# Mutating a nanobody against a GIY-YIG domain-containing protein

The target, a GIY-YIG domain-containing protein or one domain of it: MNYLVYILTNEYRTTIYIGITNNIQRRLDQHHFDSINAKKSFAGKYNCIYLVYYEVYDNPDTAIAREKELKKWRREKKNDLISSFNPCWKTLNNEVF

The starting nanobody (VHH): QVQLVESGGGLVQAGGSLRLSCAASGLIARINAMAWFRRAPGKEREFVAAIKWLLGKTYYADSVKGRFTISRDHAKNTVSLQMNSLRPEDTAVYYCAARQRVTWDGVYDPESYDYWGQGTRVTVSA

The predicted pose of the binder on its target:
């Protein structure tokens, strides 16, 4: 319920970041802060601040397993998953607020 | 696939109350909104209420504002519609709907919902 498996991308939709959180609003704020302040995190380095995909789970173990599964997929399969949910890869940050 | 099962319909007198419930099952992780629509005999489906799944923002048709309350239970994957101060014109089959696709056309359009329940009948007697 409280756990999101989410995918961020950069402005050009060329790089993606897969994460898990129980507070998507705070997590998106953290990613944005990192991108502005030139942090060494992946999201900061690659400017992955645009939410394009999410799944909602009640159980943290299920969400963790799903995140690990998605991280193992080749990029084409990840792209197909995102497109099946969000065909235009629209920025979803305002949808989760 | 997602299955939606409504319950709670029935016969109620004008001024009375009724609570509808809709349980979602199946591949539910991507549901981003749930809604209630209704269809009176001879009429098209009309929007009643919707809730964005993650943060719980609610939307209501003008005809039901102040009388109906939509709510959700993440743990049970259910949405409920509390209907108070019922009127004969609220008589309809009520349908639960769920959306998994990202659309920006808002929650009001029945075409934006991917899954539908079988409906539950609400009859409000004078």
């Amino acid at each position: 319920m409280n756990y999101l498996v989410y995918i961020l991308t950069n402005e050009y939709r060329t790089t993606i970041y897969i994460g898990i959180t129980n507070n998507i609003q705070r997590r998106l704020d953290q990613h944005h802060f990192d991108s502005i302040n030139a942090k060494k995190s992946f999201a900061g380095k690659y400017n992955c601040i645009y939410l394009v995909y999410y799944e909602v789970y009640d159980n943290p173990d299920t969400a963790i397993a799903r995140e690990k599964e998605l991280k193992k997929w080749r990029r084409e399969k990840k792209n197909d998953l995102i497109s099946s949910f969000n065909p235009c890869w629209k920025t979803l940050n305002n949808e989760v607020f | 696939q997602v299955q939606l099962v409504e319950s709670g319909g029935g016969l109620v007198q004008a001024g009375g109350s009724l609570r509808l419930s809709c349980a979602a099952s199946g591949l539910i992780a991507r549901i981003n909104a749930m809604a209630w629509f209704r269809r009176a005999p001879g009429k098209e489906r009309e929007f009643v209420a919707a809730i964005k799944w993650l943060l719980g923002k609610t939307y209501y048709a003008d005809s039901v504002k102040g009388r109906f309350t939509i709510s959700r239970d993440h743990a049970k994957n259910t949405v409920s519609l509390q209907m108070n101060s019922l009127r004969p014109e609220d008589t309809a089959v009520y349908y639960c709907a769920a959306r998994q696709r990202v659309t920006w056309d808002g929650v009001y359009d029945p075409e934006s919902y991917d899954y539908w329940g079988q409906g539950t009948r609400v009859t409000v007697s004078a």

The site on the target includes strand residues Leu4 and Tyr53 to Tyr57, helix residues such as Arg66, Ser84, Phe85, Leu92 and Glu95, and loop residues such as Asn2, Asn86, Lys90, Val96 and Phe97. Numbering runs sequentially along each chain, without an antibody scheme. All structures and binding effects described here are predicted by computer, and none is measured in a laboratory.

Each candidate is made from the best design so far, called the template, and compared with it. Mutations carry forward only when a candidate becomes the template.

1. With R30N, in CDR1, predicted binding is reduced, and the starting design remains the template. A long, positive side chain gives way to a short, neutral amide. Neither design can be placed reliably on the target, so contacts cannot explain the loss.

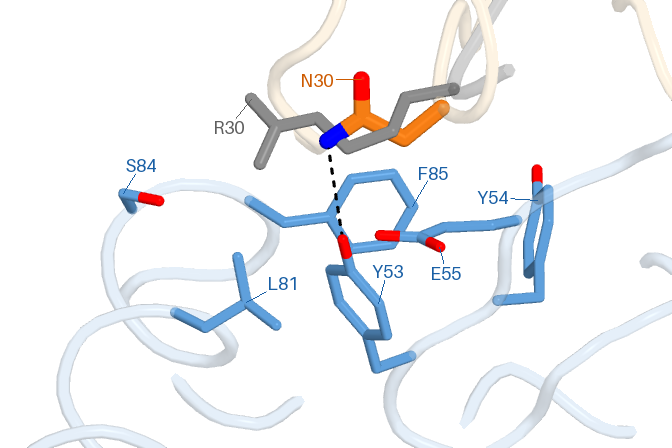
R30N is shown with the old side chain in gray, the new one in orange, and target residues including Tyr53, Glu55 and Phe85 in blue. These views use one predicted model apiece and draw its polar contacts as dashes; only those that persist from model to model count as bonds in the text.

2. N32Y, also in CDR1, improves the modelled interface and gives a new template. The starting design has no dependable binding geometry, whereas Tyr32 now rests against target Phe85 and Glu95 and hydrogen-bonds to the latter. Tyrosine probably suits this mixed patch because it offers a ring to the phenylalanine and a hydroxyl to the carboxylate.

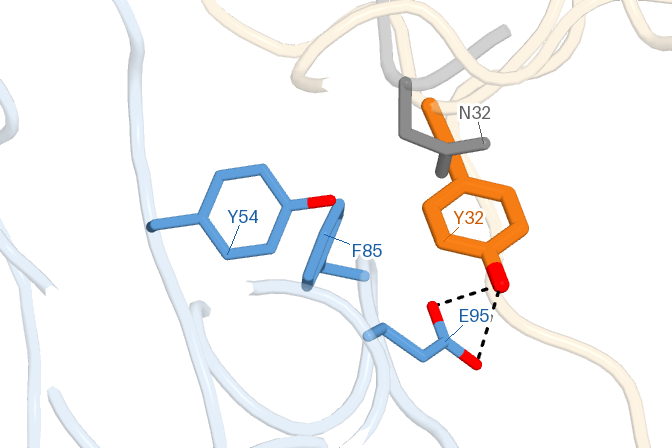
N32Y is shown with target Tyr54, Phe85 and Glu95.

3. The CDR2 mutation L55V improves predicted binding and is carried forward. Leu55 lies against target Val96 and Phe97, while the shorter valine keeps only Val96. Elsewhere, framework His74 gains contact with target Asn2. The smaller side chain may let the nanobody settle more favorably while preserving a hydrophobic contact.

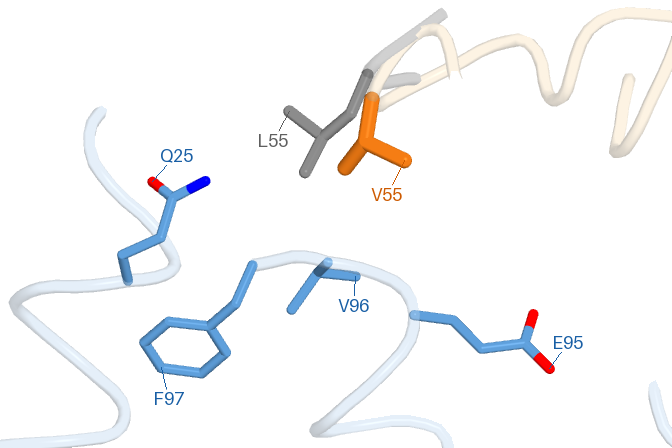
L55V is shown with target Gln25, Glu95, Val96 and Phe97.

4. When R30W in CDR1 is paired with W104D in CDR3, the modelled interface deteriorates and the template stays. Arg30 lies against target Glu55; Trp30 contacts and hydrogen-bonds to both Glu55 and Tyr53. Asp104 keeps the contact Trp104 has with target Lys90 and adds a salt bridge. These apparent gains do not explain the result, and neither mutation can be blamed individually.

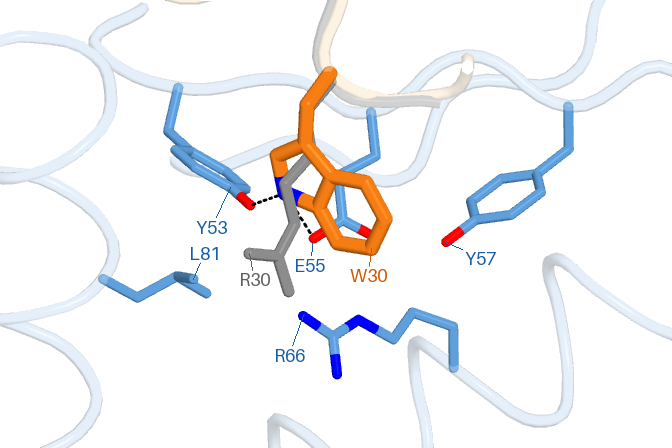
R30W is shown with target residues including Tyr53, Glu55 and Arg66.

5. Y32N in CDR1 and V55Q in CDR2 together reduce predicted binding, so neither is kept. Tyr32 packs against target Phe85 and hydrogen-bonds to Glu95, but Asn32 only grazes target Tyr54 and Phe85. Gln55 retains the contact with target Val96 and adds a hydrogen bond to the Glu95 backbone, while binder Arg30 reaches Phe85. Losing the tyrosine is a likely cost, given candidate 2, though the glutamine may contribute.

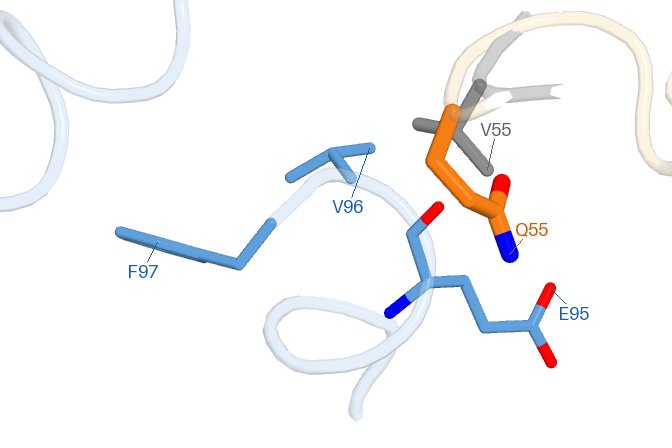
V55Q is shown with target Glu95, Val96 and Phe97.

6. M34I, in CDR1, leaves predicted binding essentially unchanged and is not adopted. Neither hydrophobic side chain makes a lasting contact with the target. Binder His74 loses its packing against target Asn2, which suggests that this contact matters little by itself.

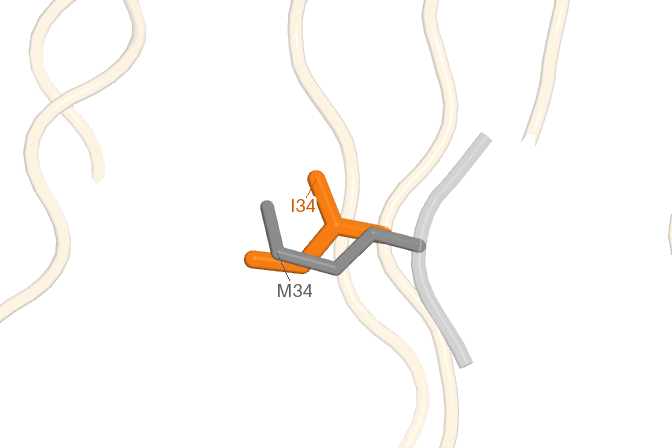
M34I is shown, with no target residue close enough to draw.

7. With Q100T and W104D, both in CDR3, the modelled interface improves, and this candidate becomes the template. Position 100 only brushes target Ser84 and Phe85, before and after. At 104, tryptophan packing against target Lys90 gives way to an aspartate salt bridge. Charge pairing is a plausible source of the gain, but its effect is not isolated, and the same bridge appears in candidate 4, which fares worse than its template.

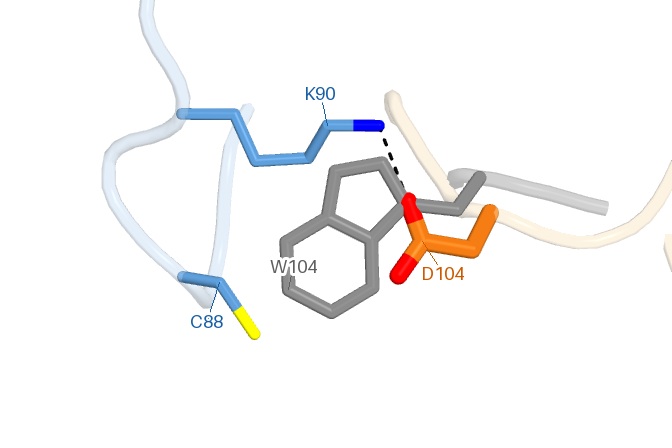
W104D is shown with target Cys88 and Lys90.

8. The CDR1 pair I28T and M34V makes little difference to predicted binding, and the template stands. Both side chains shrink, and neither position consistently touches the target in either form. Binder Ala29 stops packing against target Glu55, at no evident cost.

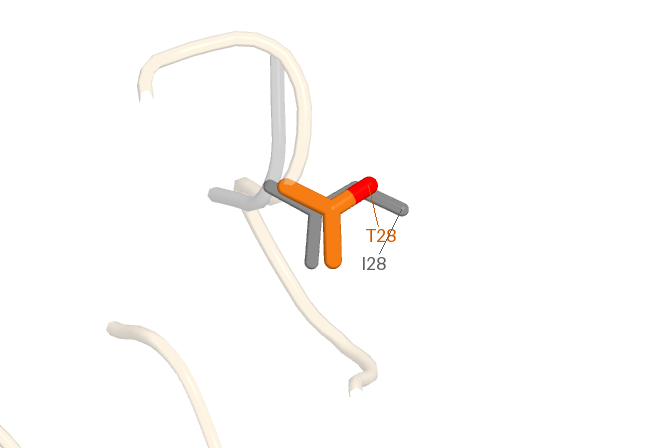
I28T is shown, with no target residue within drawing range.

9. After T103W in CDR3, the modelled interface is about as good as before, so threonine stays. The large indole, like the threonine, only skims target Lys90, and binder Tyr32 loses its packing against target Glu95. Extra bulk here seems to find no surface to cover.

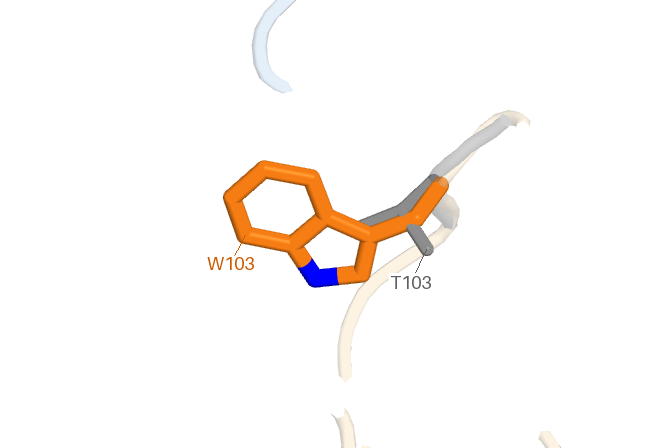
T103W is shown, with no target residue near enough to include.

10. A29R and R30Y, neighbors in CDR1, sharply reduce predicted binding and are discarded. Ala29 lies against target Glu55 and Tyr57 and forms a backbone-to-backbone hydrogen bond with Val56; Arg29 keeps only the Tyr57 contact. Arg30, which in this template hydrogen-bonds to target Ser84, becomes a tyrosine that contacts target Glu55 and hydrogen-bonds to Arg66. Backbone pairing needs a close approach, which a long residue at 29 may hinder, although either mutation could be responsible.

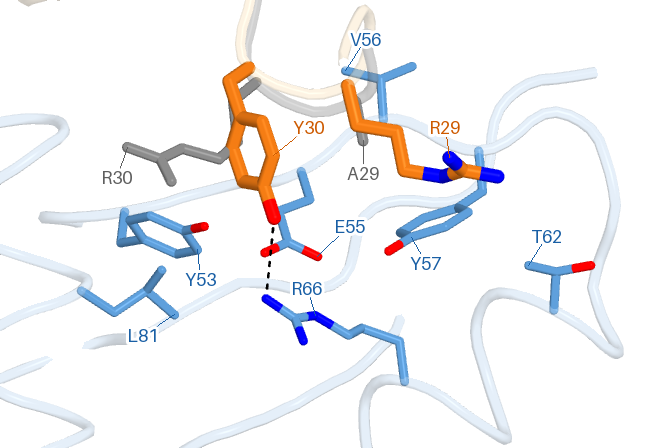
A29R and R30Y are shown with target residues including Glu55, Val56, Tyr57 and Arg66.

11. G106S with S112I, both in CDR3, leaves predicted binding about level, and the template is retained. Neither position engages the target steadily, yet contacts shift elsewhere. Binder Thr103 gains a backbone hydrogen bond to target Lys90 as Asp104 loses its salt bridge. Target Glu95 loses its packing with binder Tyr32 and acquires a like-charged neighbor in binder Asp105. The gain and losses may roughly cancel.

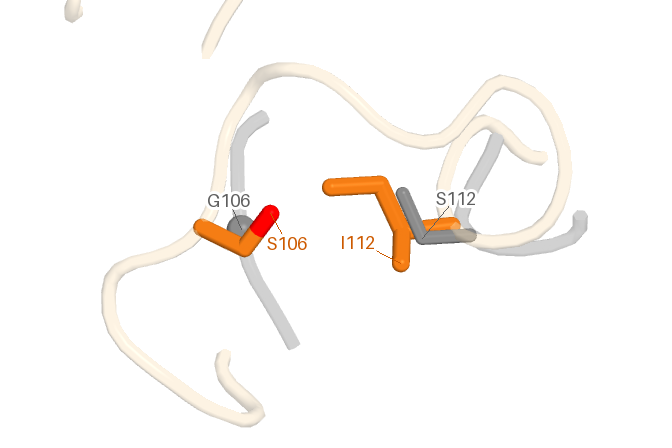
G106S and S112I are shown, with no target residue close enough to draw.

12. R99T and D109N in CDR3 improve predicted binding, and both enter the template. They remove a positive and a negative charge at positions with no persistent target contact before or after. The only contact change is that binder Ala29 no longer packs against target Glu55, which does not explain the gain. An indirect effect on loop shape is possible.

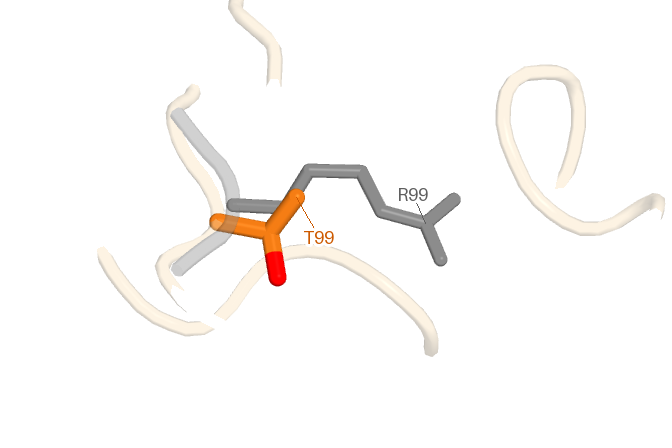
R99T is shown, with no target residue within drawing range.

13. With V55E in CDR2 and T99A in CDR3, the modelled interface deteriorates, and both are dropped. Val55 rests on target Val96, whereas Glu55 of the binder lies against target Glu95, bringing negative charges together. Position 99 still has no steady contact. Binder Arg30 trades its salt bridge with target Glu55, and its proximity to Arg66, for hydrogen bonds to Ser84, while binder Ala29 regains contact with target Glu55. Repulsion at binder position 55 is a reasonable explanation, but T99A may share the cost.

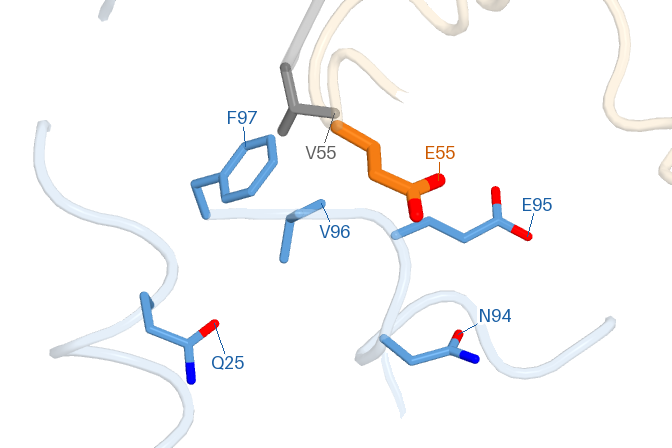
V55E is shown with target residues including Glu95, Val96 and Phe97.

14. V107L in CDR3 has no appreciable effect on predicted binding and is left out. Leucine adds a little hydrophobic bulk, but like the valine it finds no regular partner on the target.

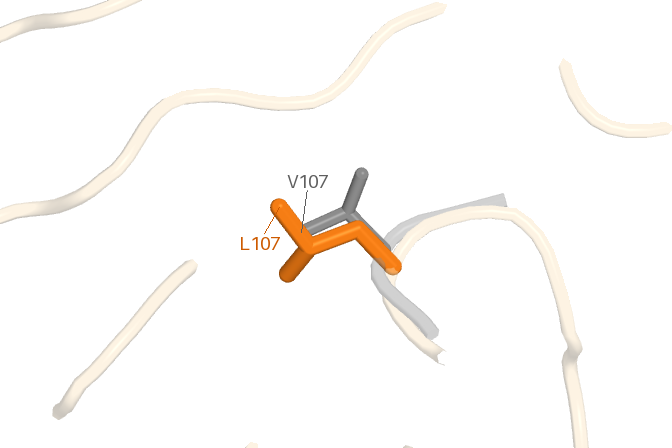
V107L is shown, with no target residue near enough to include.

15. Combining A29F and Y32H in CDR1 makes the modelled interface deteriorate severely, so the template stays. Phe29 preserves the backbone bond to target Val56 and the contact with Tyr57, and also touches Glu55. His32 hydrogen-bonds to target Tyr54 but gives up the tyrosine's contacts with Phe85 and Glu95. Binder Arg30 loses its salt bridge, and Val55 gains contact with target Glu95. Losing Tyr32 probably hurts, and bulk at 29 may too; keeping the backbone bond is evidently not enough.

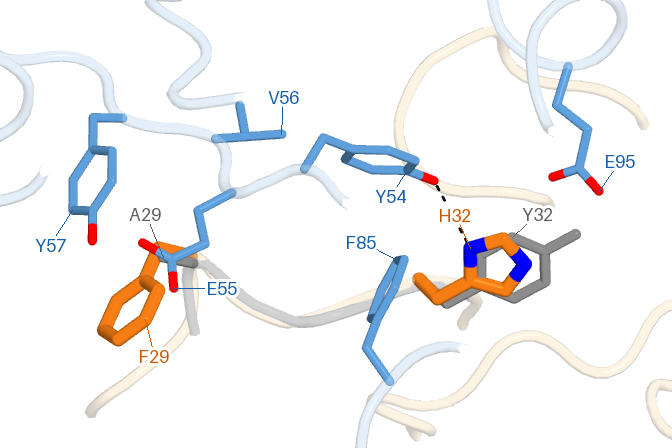
A29F and Y32H are shown with target Tyr54, Glu55, Val56, Tyr57, Phe85 and Glu95.

16. For M34V in CDR1 plus D114N in CDR3, predicted binding is practically unchanged, and neither is kept. The old and new residues all lack sustained target contact. Together with candidates 6 and 8, this suggests that position 34 tolerates several hydrophobic side chains.

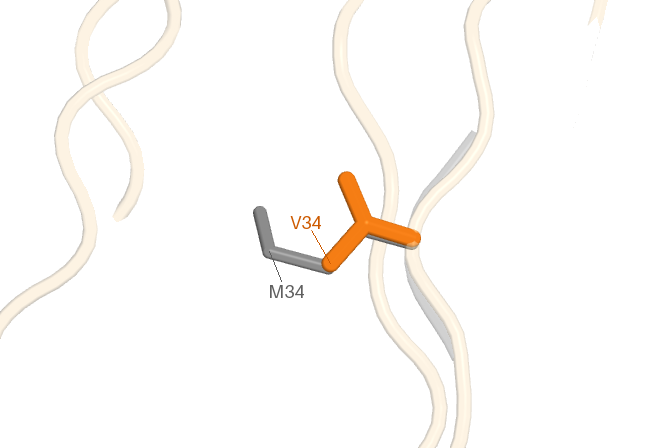
M34V is shown, with no target residue close enough to draw.

17. G106S and P110Q in CDR3 leave the modelled interface about equally favorable, and the template is retained. Neither position holds a target contact before or after. Binder Leu54 loses its packing against target Val56, and Arg30 loses both its salt bridge with target Glu55 and its closeness to the positive Arg66. Relief of that repulsion may offset some of the lost attraction.

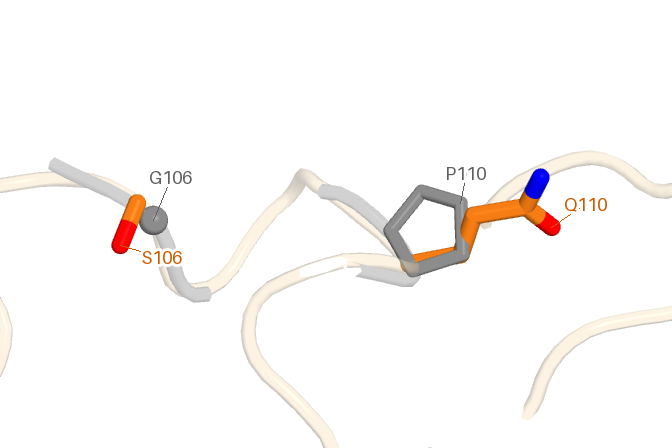
G106S and P110Q are shown, with no target residue within drawing range.

18. Y108S in CDR3 leaves predicted binding much the same and is not carried forward. Neither the aromatic ring nor the small serine touches the target consistently, which fits the lack of effect.

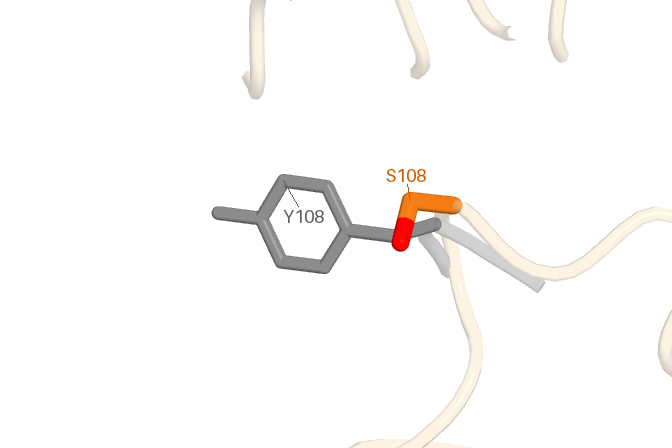
Y108S is shown, with no target residue near enough to include.

The best design overall is candidate 12: QVQLVESGGGLVQAGGSLRLSCAASGLIARIYAMAWFRRAPGKEREFVAAIKWLVGKTYYADSVKGRFTISRDHAKNTVSLQMNSLRPEDTAVYYCAATTRVTDDGVYNPESYDYWGQGTRVTVSA

It carries N32Y, L55V, R99T, Q100T, W104D and D109N. Its predicted binding is greatly improved over the start, although confidence in the modelled interface is only moderate.

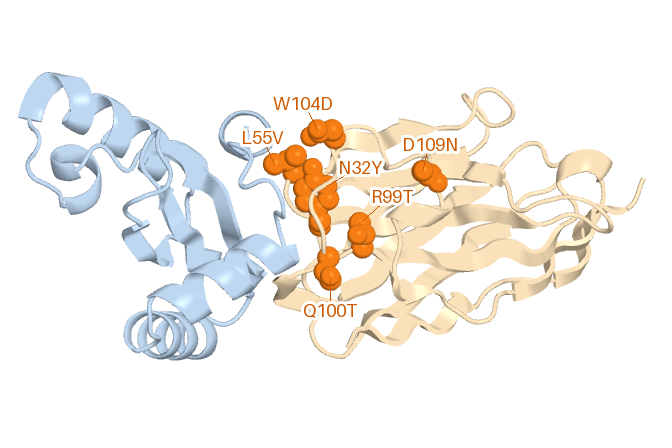
The final complex is shown with the target in pale blue, the binder in pale orange, and side chains that differ from the start as orange spheres.

The predictions most clearly favor tyrosine at binder position 32, against target Phe85 and Glu95, and a compact hydrophobic valine at 55, against target Val96. Each is supported by a single mutation. They also favor designs with a small alanine at 29, pairing with the backbone of target Val56; arginine at 30, bridging to target Glu55 despite nearby Arg66; and aspartate at 104, opposite target Lys90. Those preferences rest mostly on paired mutations and are less certain.

Unmutated residues carry the rest of the modelled interface, so their alternatives are unknown. Hydrophobic Leu54 sits among target Leu4, Tyr54, Val56 and Val96. Binder Val102 packs against target Phe85, Asn86 and Leu92 and pairs with the Phe85 backbone. Positive Lys52 forms a salt bridge with target Glu95, and framework His74 hydrogen-bonds to target Asn2.

The predictions disfavor candidates that put bulk at 29, replace Arg30 or Tyr32, or place a polar or acidic residue at 55, near target Glu95. Mutations away from the contacts are mostly neutral, with the R99T and D109N pair the exception, and added contacts alone do not guarantee better predicted binding.